# Mutating a nanobody against a Pseudomonas DUF6572 protein

The target was a DUF6572 domain-containing protein from Pseudomonas.

Target sequence: MPLDNPGVIDLVSLSPTANEVIVHIVATEPWGEVQLFQLQEKLKGTVAFTADGQLERDYPEATGKQKAIEIRTDFPTSESVEKFISAARKHWCDPEGVRLSVIVQGSHAI

Starting nanobody, numbered sequentially along the chain: QVQLVETGGGLVQPGGSLRLSCAASGFNFKRNDMGWARQVPGKGLEWVSYIRFTRRTYYQDSVKGRFTISRDNAKSTVYLQMNSLKPEDTAVYYCATSYISLRTGELKVSWGQGTQVTVSS

All structures and effects on binding described here were computational predictions, not measurements.

## 1. Valine in place of Arg52

Valine in place of Arg52, in the binder's CDR2, gave a large predicted loss, and the starting design remained the running best. The arginine had hydrogen-bonded to the backbone of target His91 and rested against target Pro95. With valine, the nanobody could not be placed reliably on the target, so there were no new contacts to explain the loss.

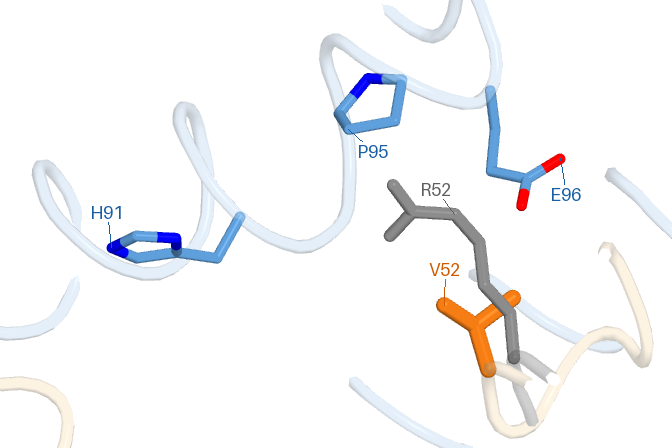
Valine (orange) in place of binder Arg52 (gray), with target His91, Pro95 and Glu96 (blue). The close-ups each come from a single predicted structure, whose polar contacts are dashed; a bond that most other predictions lack is treated as absent in the text.

## 2. Phenylalanine in place of Ser98, tyrosine in place of Leu107

With these two CDR3 mutations, predicted binding was improved, and the design became the running best. Binder position 98 had no consistent contact with the target before or after. Tyr107 lay against target His91, as the leucine had. An aromatic ring may suit the flat histidine side chain better, but this design could not divide the credit between the mutations.

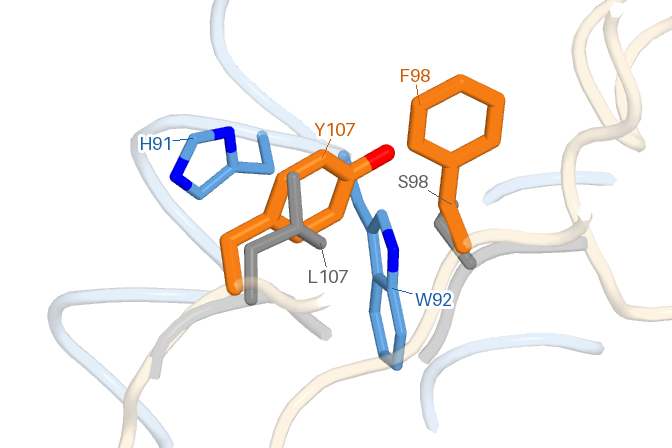
Tyrosine in place of binder Leu107 and phenylalanine in place of Ser98, with target His91 and Trp92.

## 3. Glutamine in place of Tyr107

Glutamine in place of the binder's new Tyr107 was predicted to bind far worse, so tyrosine stayed. Both side chains sat against target His91, so merely reaching that residue was apparently not enough. A flexible, polar glutamine probably offered the histidine a poorer surface than a broad, rigid ring did.

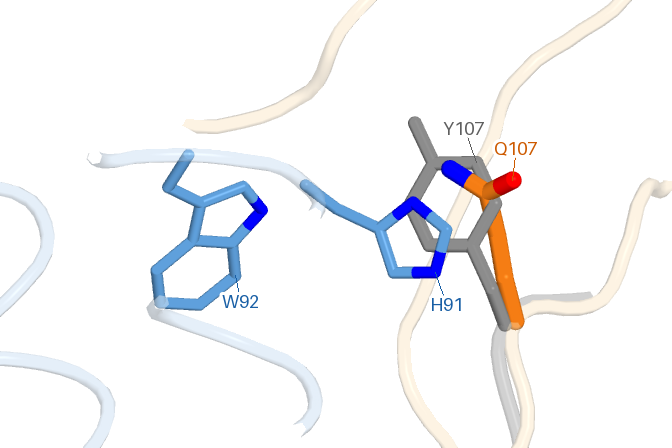
Glutamine in place of binder Tyr107, with target His91 and Trp92.

## 4. Tyrosine in place of Arg52

Predicted binding was essentially unchanged with tyrosine at CDR2 position 52, and the mutation was not kept. The tyrosine only grazed target His91, giving up the arginine's hydrogen bond to that residue's backbone and its contact with target Pro95. Those interactions therefore looked dispensable, and their absence alone was unlikely to explain the valine result.

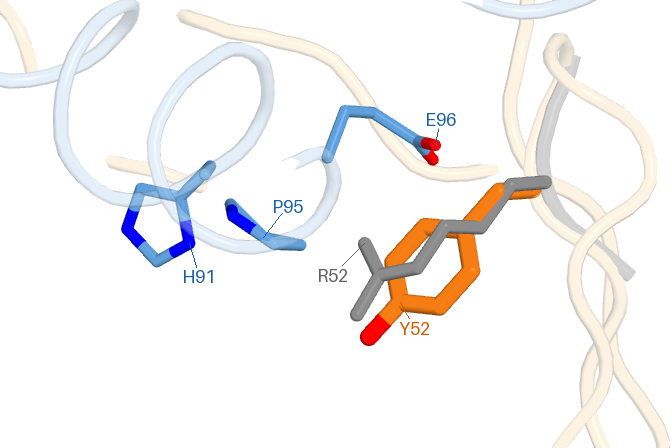
Tyrosine in place of binder Arg52, with target His91, Pro95 and Glu96.

## 5. Serine in place of Arg52

Serine at the same binder position had a positive predicted effect and joined Phe98 and Tyr107 in the running best. The arginine's contacts with target His91 and Pro95 gave way to a marginal touch on target Glu96, which did not explain the gain. A small polar residue may have fitted the loop more easily, whereas the branched, nonpolar valine may have disturbed it.

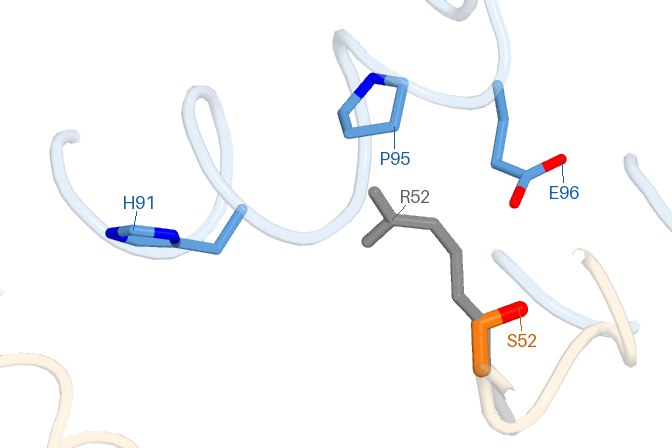
Serine in place of binder Arg52, with target His91, Pro95 and Glu96.

## 6. Tyrosine in place of Arg31, tryptophan in place of Leu102

These mutations, in CDR1 and CDR3 respectively, were predicted to destabilize the complex greatly and were dropped. Binder Tyr31 kept the arginine's contact with target Lys44 and added Gly45. Binder Leu102 had nestled among target Leu36, Phe37, Gln40 and Phe84. Tryptophan retained only Leu36 of these and reached target Glu33, forming a hydrogen bond there.

The backbone of binder Ile100 also gained a hydrogen bond to target Gln40. Tryptophan may have been too bulky for the leucine's largely hydrophobic site, though either mutation could have caused the loss.

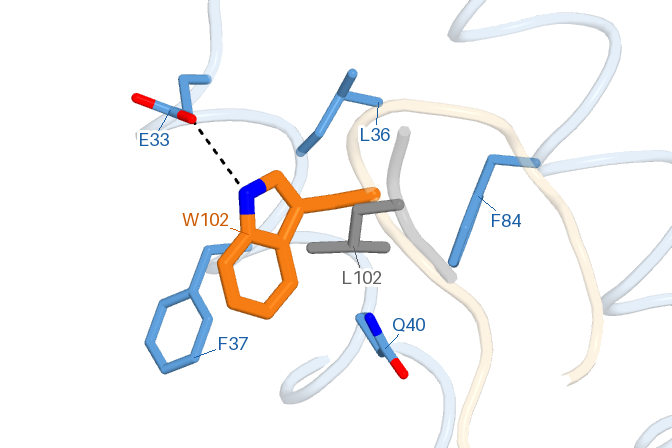
Tryptophan in place of binder Leu102, with target Glu33, Leu36, Phe37, Gln40 and Phe84.

## 7. Threonine in place of Tyr107

Threonine at CDR3 position 107 brought a large predicted loss, leaving the running best as it was. A hydrogen bond to target His91 replaced the tyrosine's packing, and binder Leu102 lost touch with target Phe84. As with glutamine, a smaller polar side chain seemed a poor substitute for the ring, and the effect appeared to spread along the loop.

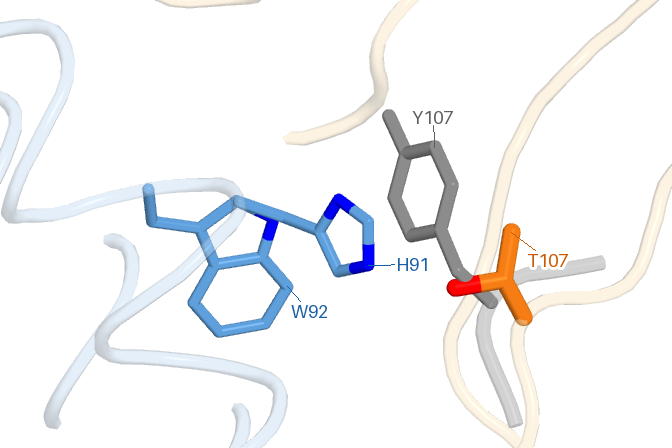
Threonine in place of binder Tyr107, with target His91 and Trp92.

## 8. Tyrosine in place of Phe53, threonine in place of Leu102

Predicted binding was reduced by this pair of CDR2 and CDR3 mutations, and neither was kept. Binder Phe53 had lain against target Lys44, Val47 and Trp92. Tyrosine added a hydrogen bond to the Lys44 backbone but no longer met Val47. Binder Thr102 touched target Glu33, Leu36 and Phe37, giving up Gln40 and Phe84.

Elsewhere, the backbone of binder Ile100 hydrogen-bonded to target Gln40, and binder Thr54 left target Ala51. Together, the mutations seemed to trade nonpolar packing for hydrogen bonds, which often gain little because they replace bonds to water.

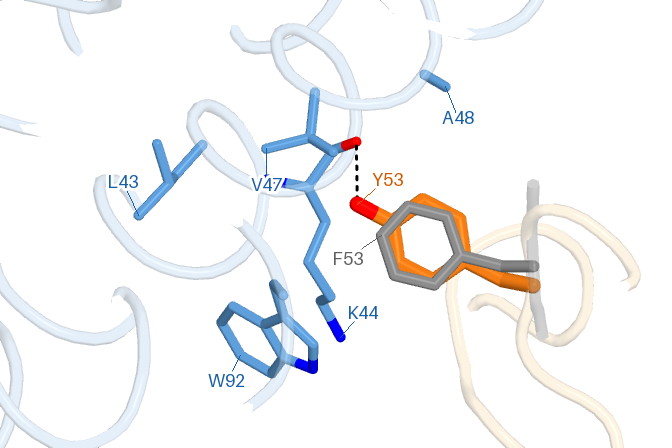
Tyrosine in place of binder Phe53, with target Leu43, Lys44, Val47, Ala48 and Trp92.

## 9. Leucine in place of Tyr107, glutamate in place of Lys108

The predicted effect of these neighboring CDR3 mutations was strongly negative, and the running best stood. The restored leucine still touched target His91, while binder position 108 made no lasting target contact in either form. Binder Leu102 again lost target Phe84. This fitted a preference for tyrosine at 107, although the charge reversal at 108 may also have mattered.

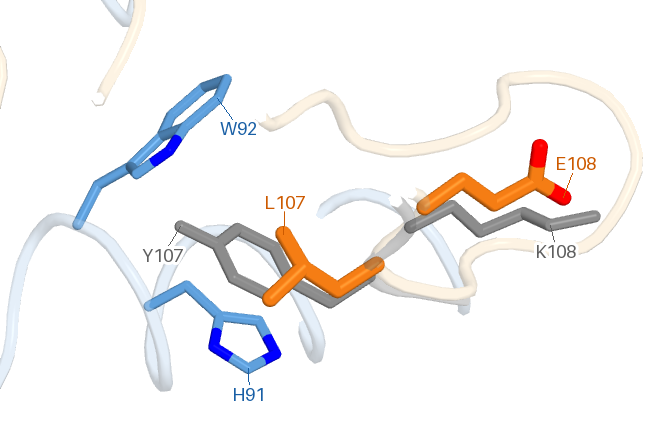
Leucine in place of binder Tyr107 and glutamate in place of Lys108, with target His91 and Trp92.

## 10. Leucine in place of Ile100, histidine in place of Leu102

The design carrying both CDR3 mutations was predicted to bind far worse and was set aside. Binder Leu100 preserved the isoleucine's packing against target Phe84, Ala87, Ala88 and Trp92, and its backbone hydrogen-bonded to target Gln40. Binder His102 held on to target Phe37 but lost Leu36, Gln40 and Phe84.

A new hydrogen bond from binder Arg56 to the backbone of target Pro95 did not compensate. The thinner packing of the more polar histidine was a plausible cause, but neither mutation was tested alone.

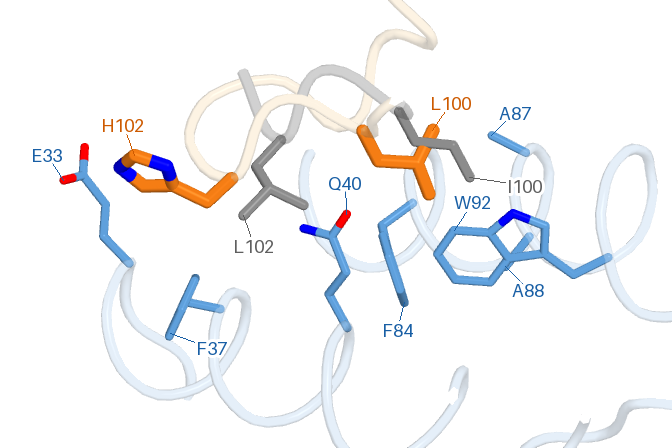
Leucine in place of binder Ile100 and histidine in place of Leu102, with target Glu33, Phe37, Gln40, Phe84, Ala87, Ala88 and Trp92.

## 11. Histidine in place of Arg31

Histidine at this CDR1 position sharply reduced predicted binding, so arginine was retained. Both residues leaned on target Lys44, and the contacts did not account for the difference. Arginine's long, flexible chain may have lain alongside the lysine's hydrocarbon stem better than a short ring could.

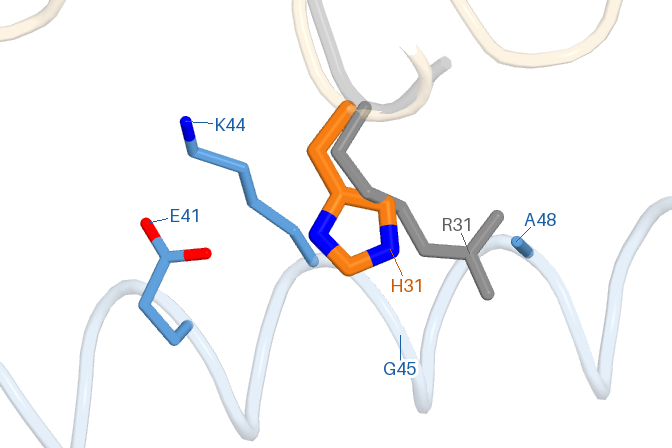
Histidine in place of binder Arg31, with target Glu41, Lys44, Gly45 and Ala48.

## 12. Histidine in place of Arg56

Histidine at CDR2 position 56 produced a large predicted loss and was not carried forward. The arginine had formed a salt bridge with target Glu96, which the histidine scarcely reached. Histidine is shorter and mostly uncharged at neutral pH, so the missing charge pair was the likely explanation.

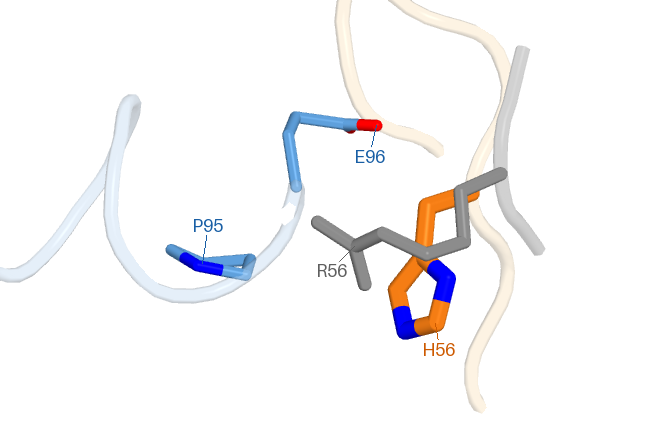
Histidine in place of binder Arg56, with target Pro95 and Glu96.

## 13. Leucine in place of Phe53, serine in place of Thr104

This CDR2 and CDR3 combination was predicted to destabilize the complex severely, and the running best did not change. Binder Phe53 had packed against target Lys44, Val47 and Trp92, whereas binder Thr104 had only brushed target Lys83. No dependable arrangement of the mutant complex emerged. The earlier contacts made removal of the aromatic ring the likelier cause, without ruling out the serine.

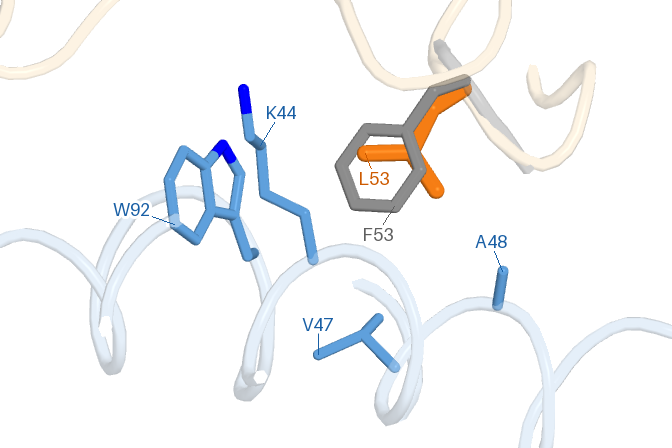
Leucine in place of binder Phe53, with target Lys44, Val47, Ala48 and Trp92.

## 14. Glutamate in place of Tyr58, aspartate in place of Ser101

These acidic mutations, in CDR2 and CDR3, gave a predicted gain, and both entered the running best. Neither binder position engaged the target consistently before or after, so direct contacts offered no explanation. The added negative charge may have altered loop conformation or longer-range electrostatics, and each mutation's share remained unknown.

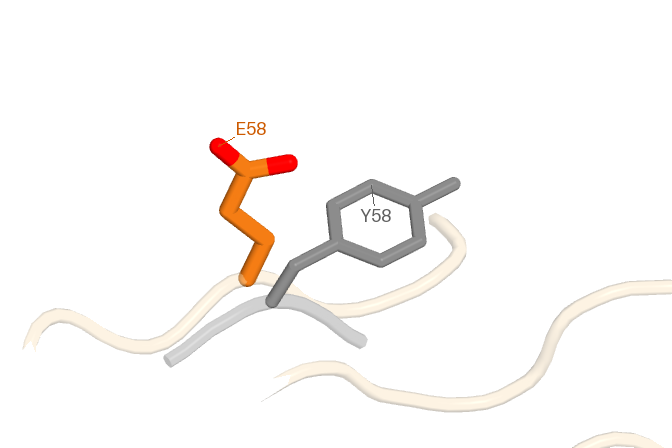
Glutamate in place of binder Tyr58, with no target residue near enough to be drawn.

## 15. Asparagine in place of Thr54

With asparagine at CDR2 position 54, predicted binding was greatly reduced, and threonine stayed. Both residues rested against target Ala51 and Glu96, but only threonine hydrogen-bonded to Glu96. Asparagine can also donate hydrogen bonds, so the result suggested that the exact placement of the threonine hydroxyl mattered more than polarity alone.

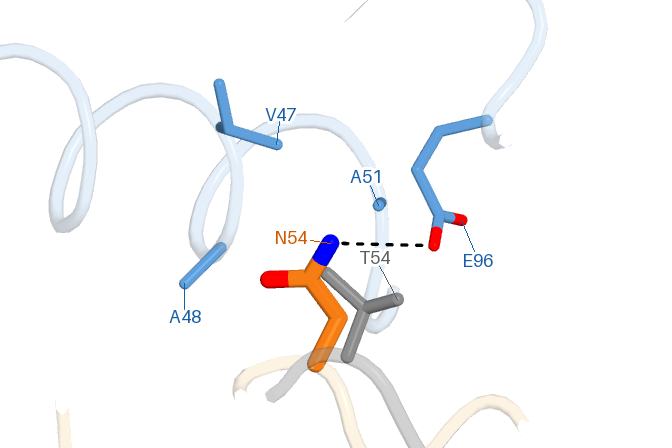
Asparagine in place of binder Thr54, with target Val47, Ala48, Ala51 and Glu96.

## 16. Methionine in place of Arg56, aspartate in place of Leu102

Together, these CDR2 and CDR3 mutations had a strongly negative predicted effect and were discarded. Binder Met56 lay against target Pro95 and Glu96 but could not reproduce the arginine's salt bridge. Binder Asp102 touched target Phe37 and hydrogen-bonded to Gln40, losing Leu36 and Phe84.

Elsewhere, the backbone of binder Ile100 hydrogen-bonded to target Gln40, binder Arg103 met target Glu33, and binder Glu106 formed a salt bridge with target Lys83. These additions apparently could not offset the broken charge pair, the charge placed on a hydrophobic patch, or both.

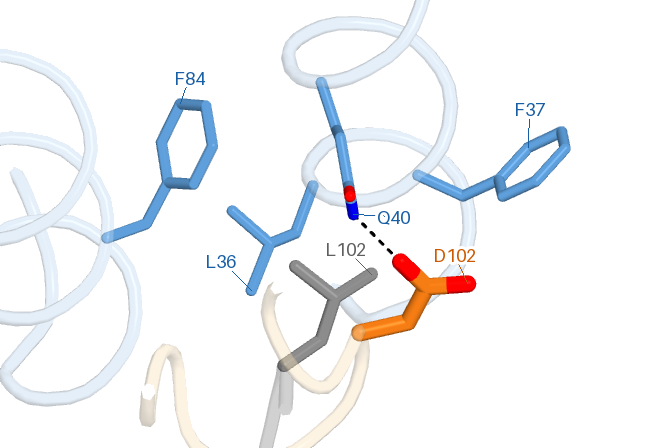
Aspartate in place of binder Leu102, with target Leu36, Phe37, Gln40 and Phe84.

## The final design

Design 14 was the overall best. It carried Ser52, Glu58, Phe98, Asp101 and Tyr107, had a confidently modelled interface, and was predicted to bind far better than the starting nanobody.

Final sequence: QVQLVETGGGLVQPGGSLRLSCAASGFNFKRNDMGWARQVPGKGLEWVSYISFTRRTEYQDSVKGRFTISRDNAKSTVYLQMNSLKPEDTAVYYCATFYIDLRTGEYKVSWGQGTQVTVSS

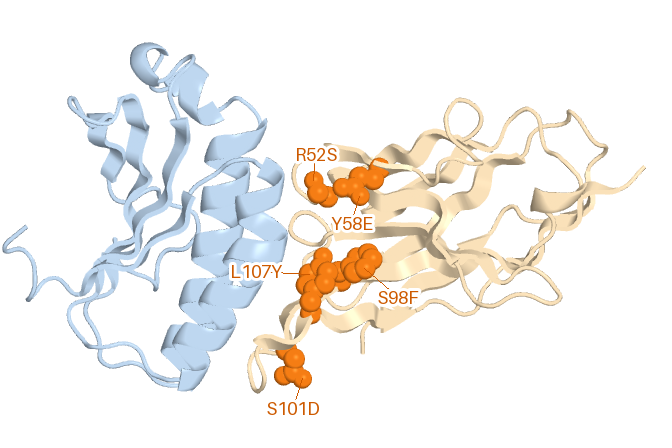
The whole final complex, with the target pale blue, the binder pale orange and the side chains that differ from the start as orange spheres.

## What this target wants from a binder

The predictions favored hydrophobic side chains against the target's helices. Binder Phe53 covered target Lys44, Val47, Ala48 and Trp92; binder Ile100 covered target Phe84, Ala87, Ala88 and Trp92; and binder Leu102 covered target Leu36, Phe37, Gln40 and Phe84. Every design that altered them was predicted to bind worse, although each carried two mutations. Against target His91, an aromatic tyrosine at binder position 107 was preferred.

Around this core, the predictions favored addressing target Glu96 with both a hydroxyl from binder Thr54 and a long, positive side chain from binder Arg56. Target Lys44 was met by binder Arg31 and by a hydrogen bond from binder Asn32, which was never varied. Serine did best of the residues tried at binder position 52, and the acidic pair at 58 and 101 helped without consistent target contact.

The predictions argued against valine at binder position 52, histidine at 31 or 56, asparagine at 54, glutamine or threonine at 107 and, less certainly, bulky, polar or charged residues at 102. Above all, they favored preserving close packing over exchanging it for new hydrogen bonds.